# Design review: a minibinder for secondary thiamine-phosphate synthase enzyme

The binder covered a surface of the bacterial secondary thiamine-phosphate synthase enzyme made of one exposed helix and the loops around it. The helix offered nonpolar side chains beside an arginine, while the loops added lysines, threonines, prolines and a tryptophan.

Target sequence: MNQETCEIVTTARCQIIDIMPQILRFLAGCAPTHSGILLVNSPHTTAGLTINEKTDPHVREDILDHLSRLVPYDTNFKHLEGNSDAHIKTLLTGVSVQLPVVAGKPLLGTWQTVFFCDFDGPRKRELILTFLHK

Starting binder, 68 residues: MESKIIKITEKEFKEILKEQNKELGDYVDKYGFFDLTISFDEGNYFVILLYNAKTKTASLEVFDRSNQ

In the starting complex, binder strands 2 to 4 lay across target M20, P21, L24, R25 and A28. Binder helix 2 met target T55, T110 and W111, and the binder's tail reached toward target P32.

Structures and binding changes alike came from a model that predicted and judged each variant's interface, not from measurement. Each round altered the best design so far, called the template.

## Strand 4 and the target helix

Round 1 made F63Y in binder strand 4, and predicted affinity was higher than for the starting design. F63 had rested against target R25 and A28, whereas the tyrosine touched only A28. Binder E61 also stopped packing against target R25, although their salt bridge remained. A hydroxyl may suit a partly exposed ring, but no new hydrogen bond to the target appeared, so the contacts did not explain the gain. F63Y entered the template.

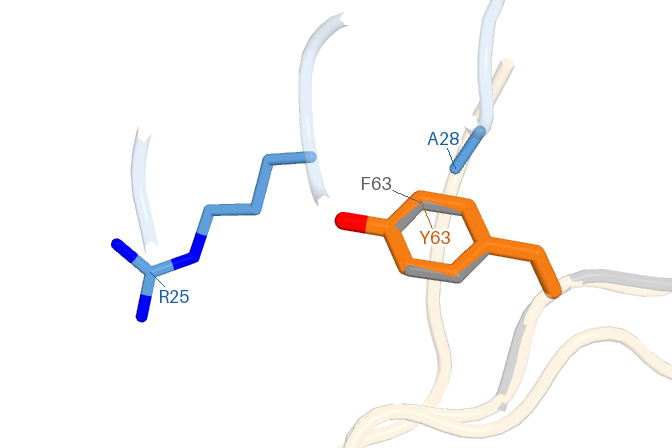
Binder change F63Y beside target R25 and A28, with the old side chain in gray, the new one in orange and target residues in blue. In every panel, a dashed line is a polar contact in that particular model; only those that persist from model to model count as bonds in the text.

Round 2 tried E61L on the same strand, which scored far below the template. The glutamate had formed a salt bridge with target R25, and the leucine variant could not be placed reliably on the target. Leucine is similar in size but uncharged, which suggested that the arginine needed an acidic partner.

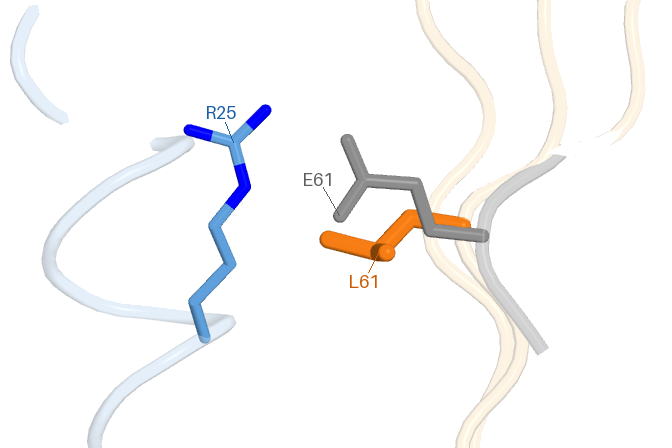
E61L overlaid on the template's pose, with target R25.

## Helix 2 and the sheet

Round 3 combined E23N and L24F in binder helix 2 with L50I in strand 3 and E61Q in strand 4. The calculation strongly disfavored the set. In the template, binder E23 and L24 had both engaged target T110 and W111, L50 had touched target P21, and E61 had paired with target R25. The variant had no dependable binding pose. Losing the charge at position 61 again was a plausible cause, but it could not be separated from the other changes.

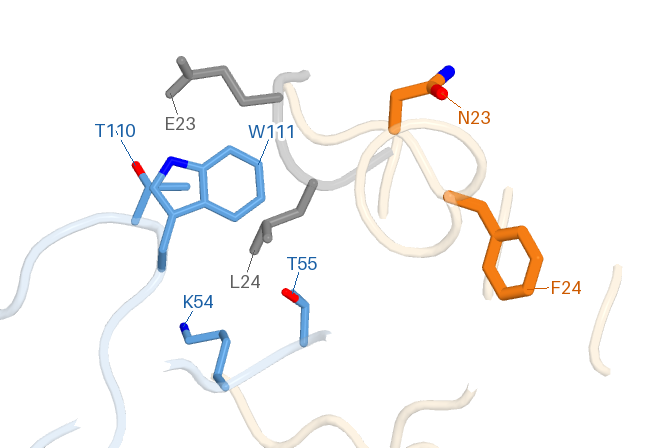
L24F and E23N overlaid on the template's pose, with target K54, T55, T110 and W111.

In round 4, K7E in binder strand 1 left predicted affinity about the same. Neither side chain made lasting contact with the target, which probably explained why a charge reversal was tolerated. Binder M1 picked up a contact with target G29 without evident benefit, and the change was not kept.

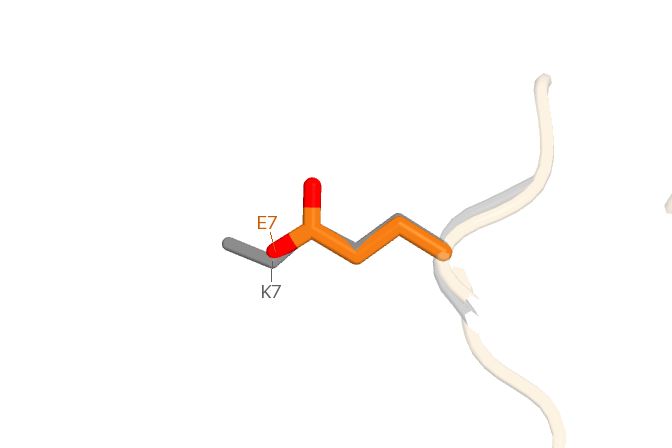
K7E, with no target residue near enough to be drawn.

Round 5 introduced E23Q in helix 2 and scored level with the template. The glutamate had hydrogen-bonded to target T110 and leaned on W111. Glutamine packed against both without the hydrogen bond, so that bond and the charge both appeared dispensable. Elsewhere, binder M1 met target G29 and binder F34 left target P57. The template retained E23.

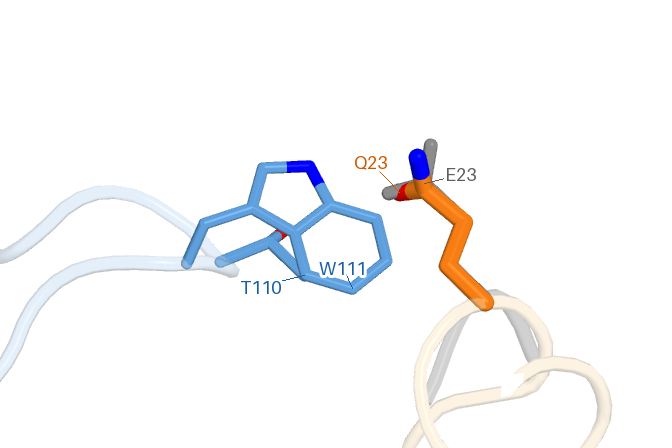
E23Q beside target T110 and W111.

## The central strands and the tail

Round 6 placed F40D in binder strand 2, and predicted affinity was far lower. F40 had only grazed target K105, yet the model found no convincing pose for the variant. So small a contact hardly accounted for the loss. The ring may instead have supported the binder's own fold, and aspartate is poorly suited both to nonpolar packing and to strands.

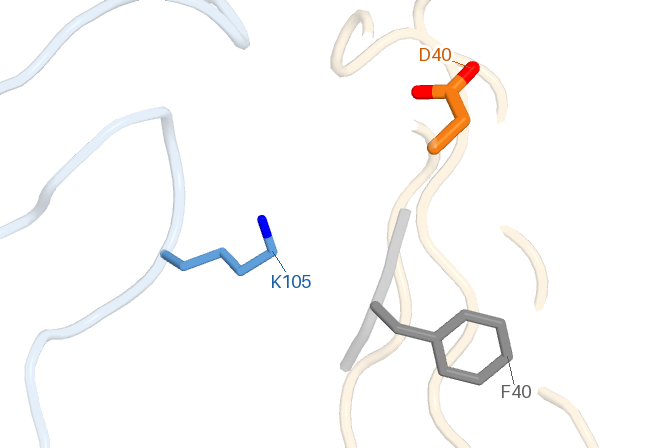
F40D overlaid on the template's pose, with target K105.

R65Q, in the binder's tail, was disfavored by the calculation in round 7. The arginine had hydrogen-bonded to the backbone of target L27 and A28 and lain against A28 and P32. Glutamine kept only the P32 contact, and binder F34 lost target P57. Backbone carbonyls at the end of a helix readily accept bonds from a long, positive side chain, and the shorter, neutral glutamine probably served them less well.

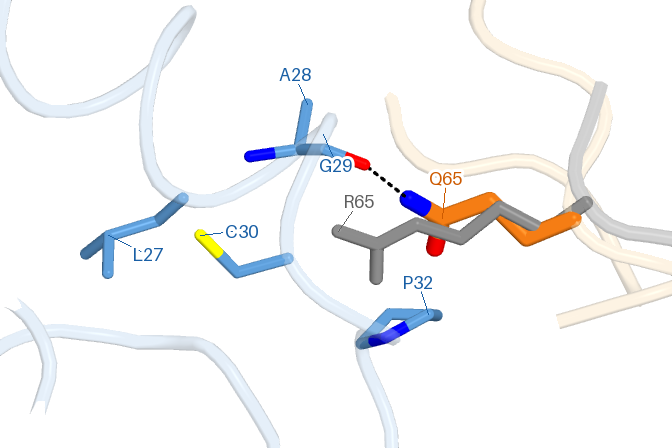
R65Q with target L27, A28, G29, C30 and P32.

Round 8 made F46E in binder strand 3, and the variant scored far below the template. The ring had packed against target A28 and K105, and with glutamate no trustworthy complex emerged. The nearby lysine might have seemed a partner for an acid, but the result suggested that nonpolar bulk mattered more here and that burying a charge was costly.

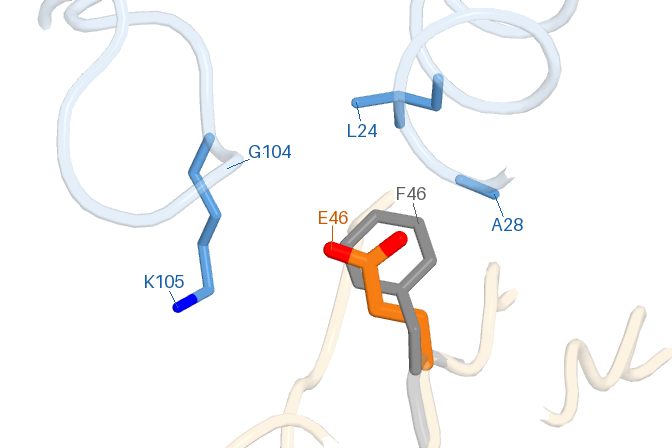
F46E overlaid on the template's pose, with target L24, A28, G104 and K105.

## Helix 2 and the adjoining loop

The calculation was indifferent to D29E, the round 9 change in binder helix 2. Neither acid held a steady contact with the target, so the extra methylene presumably had little to act on. Binder F34 lost its contact with target P57 at no clear cost. The template stayed as it was.

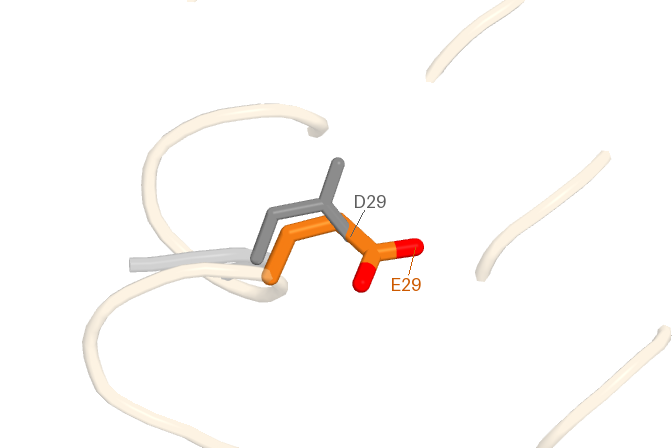
D29E, with no target residue close enough to be shown.

Round 10 brought together binder L24Y in helix 2, F34Y in the following loop, I38V in strand 2 and E61K in strand 4. Predicted affinity was much lower. Binder L24 had sat against target T110 and W111, F34 had covered target T55, D56 and P57, and I38 had brushed target L24 and K54. The variant's placement was too uncertain to read new contacts. E61K put a positive charge where target R25 had found a negative one, a likely liability, though the other changes may have contributed.

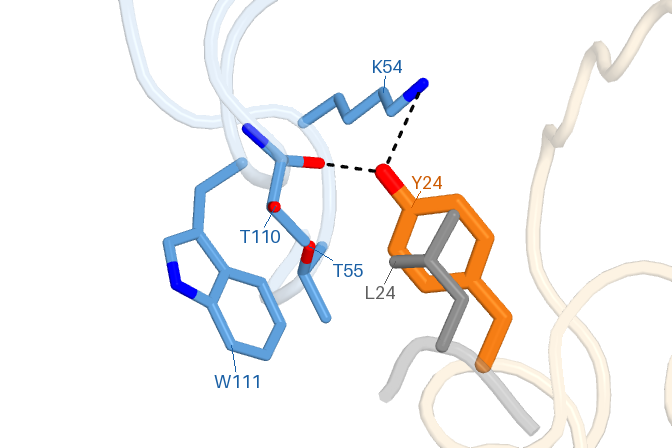
Binder L24Y with target K54, T55, T110 and W111.

Round 11 changed the loop alone with F34L, which scored below the template. Leucine still reached target T55 and P57 but no longer D56, and a new contact between binder E23 and target T110 did not compensate. A broad, flat ring seemed to cover this target loop better than a smaller, branched side chain.

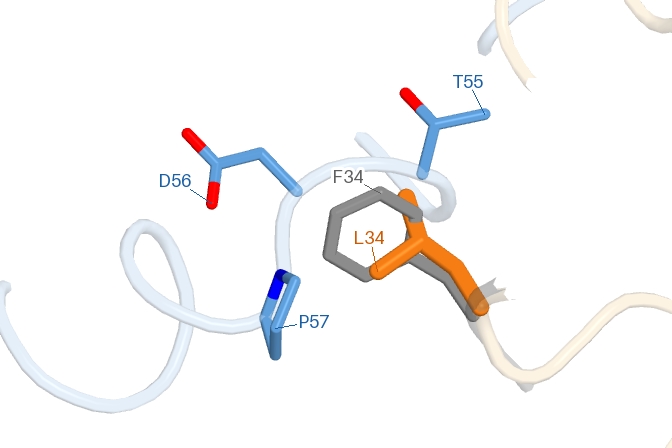
F34L beside target T55, D56 and P57.

## Strand 2 and the target loop around K105

In round 12, D41I in binder strand 2 lowered predicted affinity. The aspartate had formed a salt bridge with target K105, while isoleucine merely skimmed target A103. Binder F46 and R65 gained contacts with target G104 and H34, respectively, but binder L36, L50 and R65 lost theirs with target K54, P21 and A28. Giving up the lysine without replacing the interaction may have unsettled the sheet's fit.

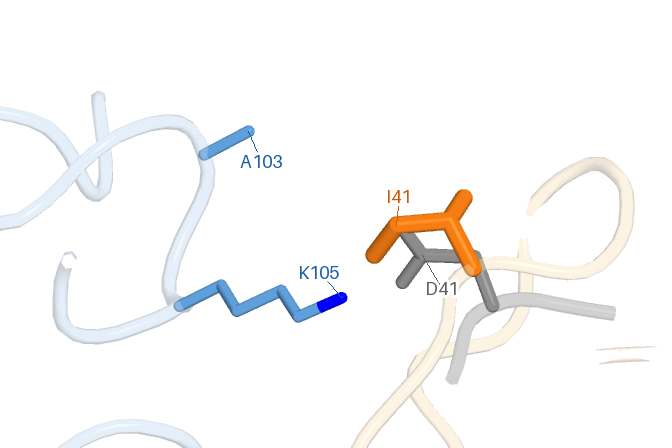
D41I with target A103 and K105.

Round 13 combined S39F and D41T in strand 2, N52S in strand 3 and S59K in strand 4, and the calculation favored the set. S39 had touched only target L24, whereas phenylalanine spanned target L24, K105 and P106. T41 gave up the salt bridge but, unlike isoleucine, stayed against target K105. Position 52 had no stable target contact before or after, and K59 brought a like charge near target R25.

Binder M1 also gained target G29, while R65 lost its backbone hydrogen bonds to target L27 and A28 and its packing on A28. The wider nonpolar contact at position 39 was a plausible source of the gain, but no variant isolated it. All four changes were carried into the template.

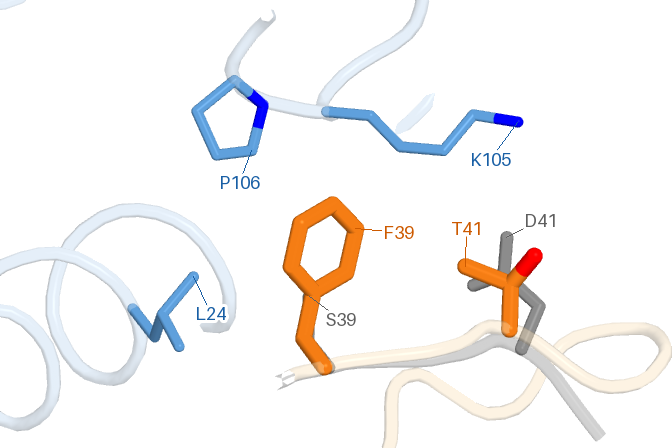
S39F and D41T with target L24, K105 and P106.

## The tail and the edges of the site

Round 14 made I6V in strand 1, F34Y in the loop after helix 2, and S66R and Q68N in the tail. The variant scored far below the new template. Binder positions 6 and 66 had no persistent target contact in either form. Y34 kept target P57 but lost T55, and N68 only grazed target A31 and P32, where the longer glutamine had packed. Weaker contact at either edge could have contributed, and the effects were not separable.

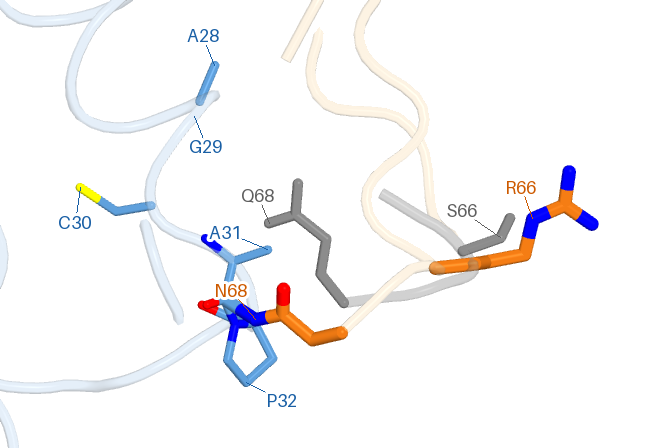
Q68N and S66R with target A28, G29, C30, A31 and P32.

With E23T in helix 2, round 15 left predicted affinity essentially unchanged. In this template E23 touched only target W111, and threonine touched T110 as well. As with glutamine earlier, a neutral polar side chain seemed to serve as well as the acid. The change was not adopted.

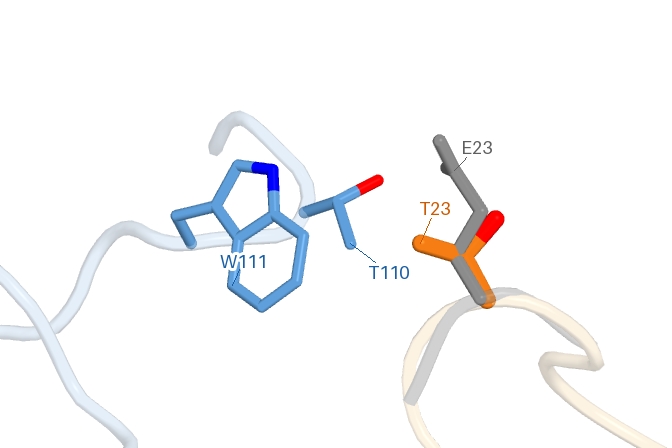
E23T beside target T110 and W111.

## The sheet face and its flanks

Round 16 tried E61D in strand 4, which the calculation strongly disfavored. The salt bridge to target R25 dwindled to a marginal contact, and binder K59 no longer sat near that arginine. Aspartate keeps the charge but is one methylene shorter. Taken with E61L, this suggested that the position needed both the negative charge and the reach of glutamate.

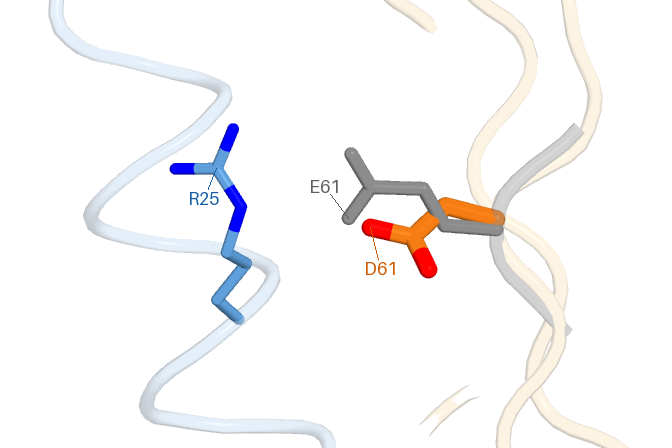
E61D beside target R25.

Round 17 joined F39I in strand 2, E61A and Y63G in strand 4, and Q68R in the tail, and predicted affinity was far lower. The changes removed the ring against target L24, K105 and P106, the acid paired with target R25, and the ring over target R25 and A28. They also replaced the glutamine beside target A31 and P32. No reliable pose remained. Losing so much of the sheet's binding surface was a likely reason, though no single change could be blamed.

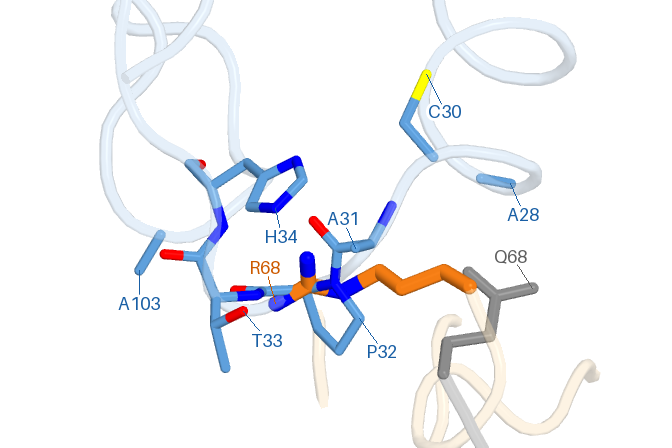
Q68R overlaid on the template's pose, with target A28, C30, A31, P32, T33, H34 and A103.

In round 18, N21T in the loop before helix 2, Y27Q within that helix, F39D in strand 2 and Q68W in the tail together scored far below the template. Binder N21 had lightly touched target T110, Y27 had lain against target T55 and W111, and Q68 had met target A31 and P32. The model could not settle on a pose for the variant. Removing the Y27 ring and putting an acid where F39 had covered target L24 and P106 were both plausible costs, but neither was tested alone.

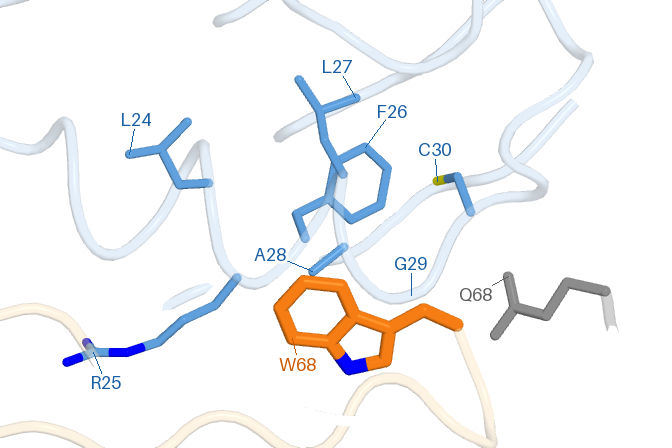
Q68W overlaid on the template's pose, with target residues L24 through C30.

Round 19 made E23S in helix 2 and scored about even with the template, which was retained. Serine contacted target W111 as glutamate had, while binder F34 lost target P57. The result again suggested that position 23 depended on neither charge nor length.

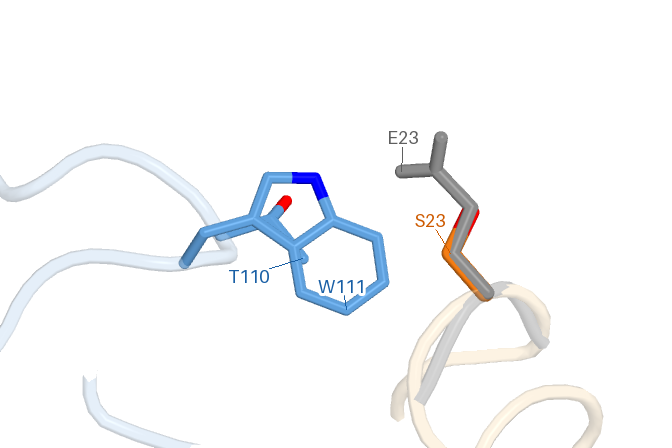
E23S beside target T110 and W111.

## The whole interface

The best design was the round 13 template, carrying S39F, D41T, N52S, S59K and F63Y. Its predicted affinity was far higher than that of the starting binder, and its interface was modelled with confidence.

Final binder: MESKIIKITEKEFKEILKEQNKELGDYVDKYGFFDLTIFFTEGNYFVILLYSAKTKTAKLEVYDRSNQ

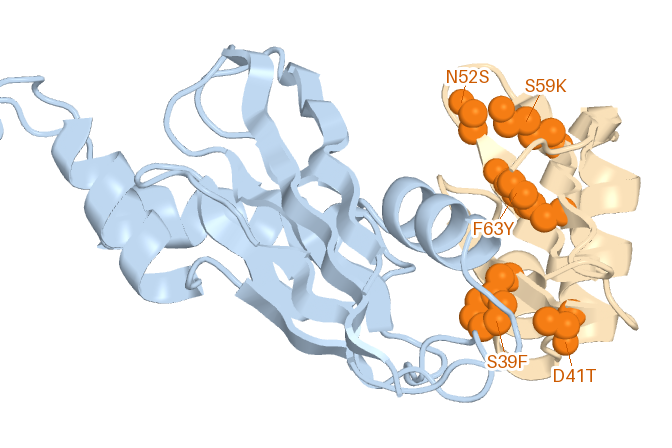
The whole final complex, with the target in pale blue, the binder in pale orange and side chains that differ from the start as orange spheres.

The predictions favored a largely nonpolar sheet face over the target helix, with glutamate at binder position 61 reaching target R25. Single changes supported phenylalanine at binder 46 and tyrosine at 63 over target A28, phenylalanine at 34 against target T55 and P57, and arginine at 65 by the end of the target helix. Phenylalanine at 39 and threonine at 41, both against target K105, were favored as part of a group. Binder L24 and Y27 covered target W111, and T37, I48 and L50 lined the target helix, but none of these was varied alone.

The calculation disfavored shortening or neutralizing binder E61, putting acids in place of F40 or F46, trimming F34 or R65, and placing isoleucine at 41. F40 appeared worth preserving even though it made little target contact. Position 23 accepted glutamine, threonine or serine, and positions 7 and 29 accepted glutamate, all without a predicted gain.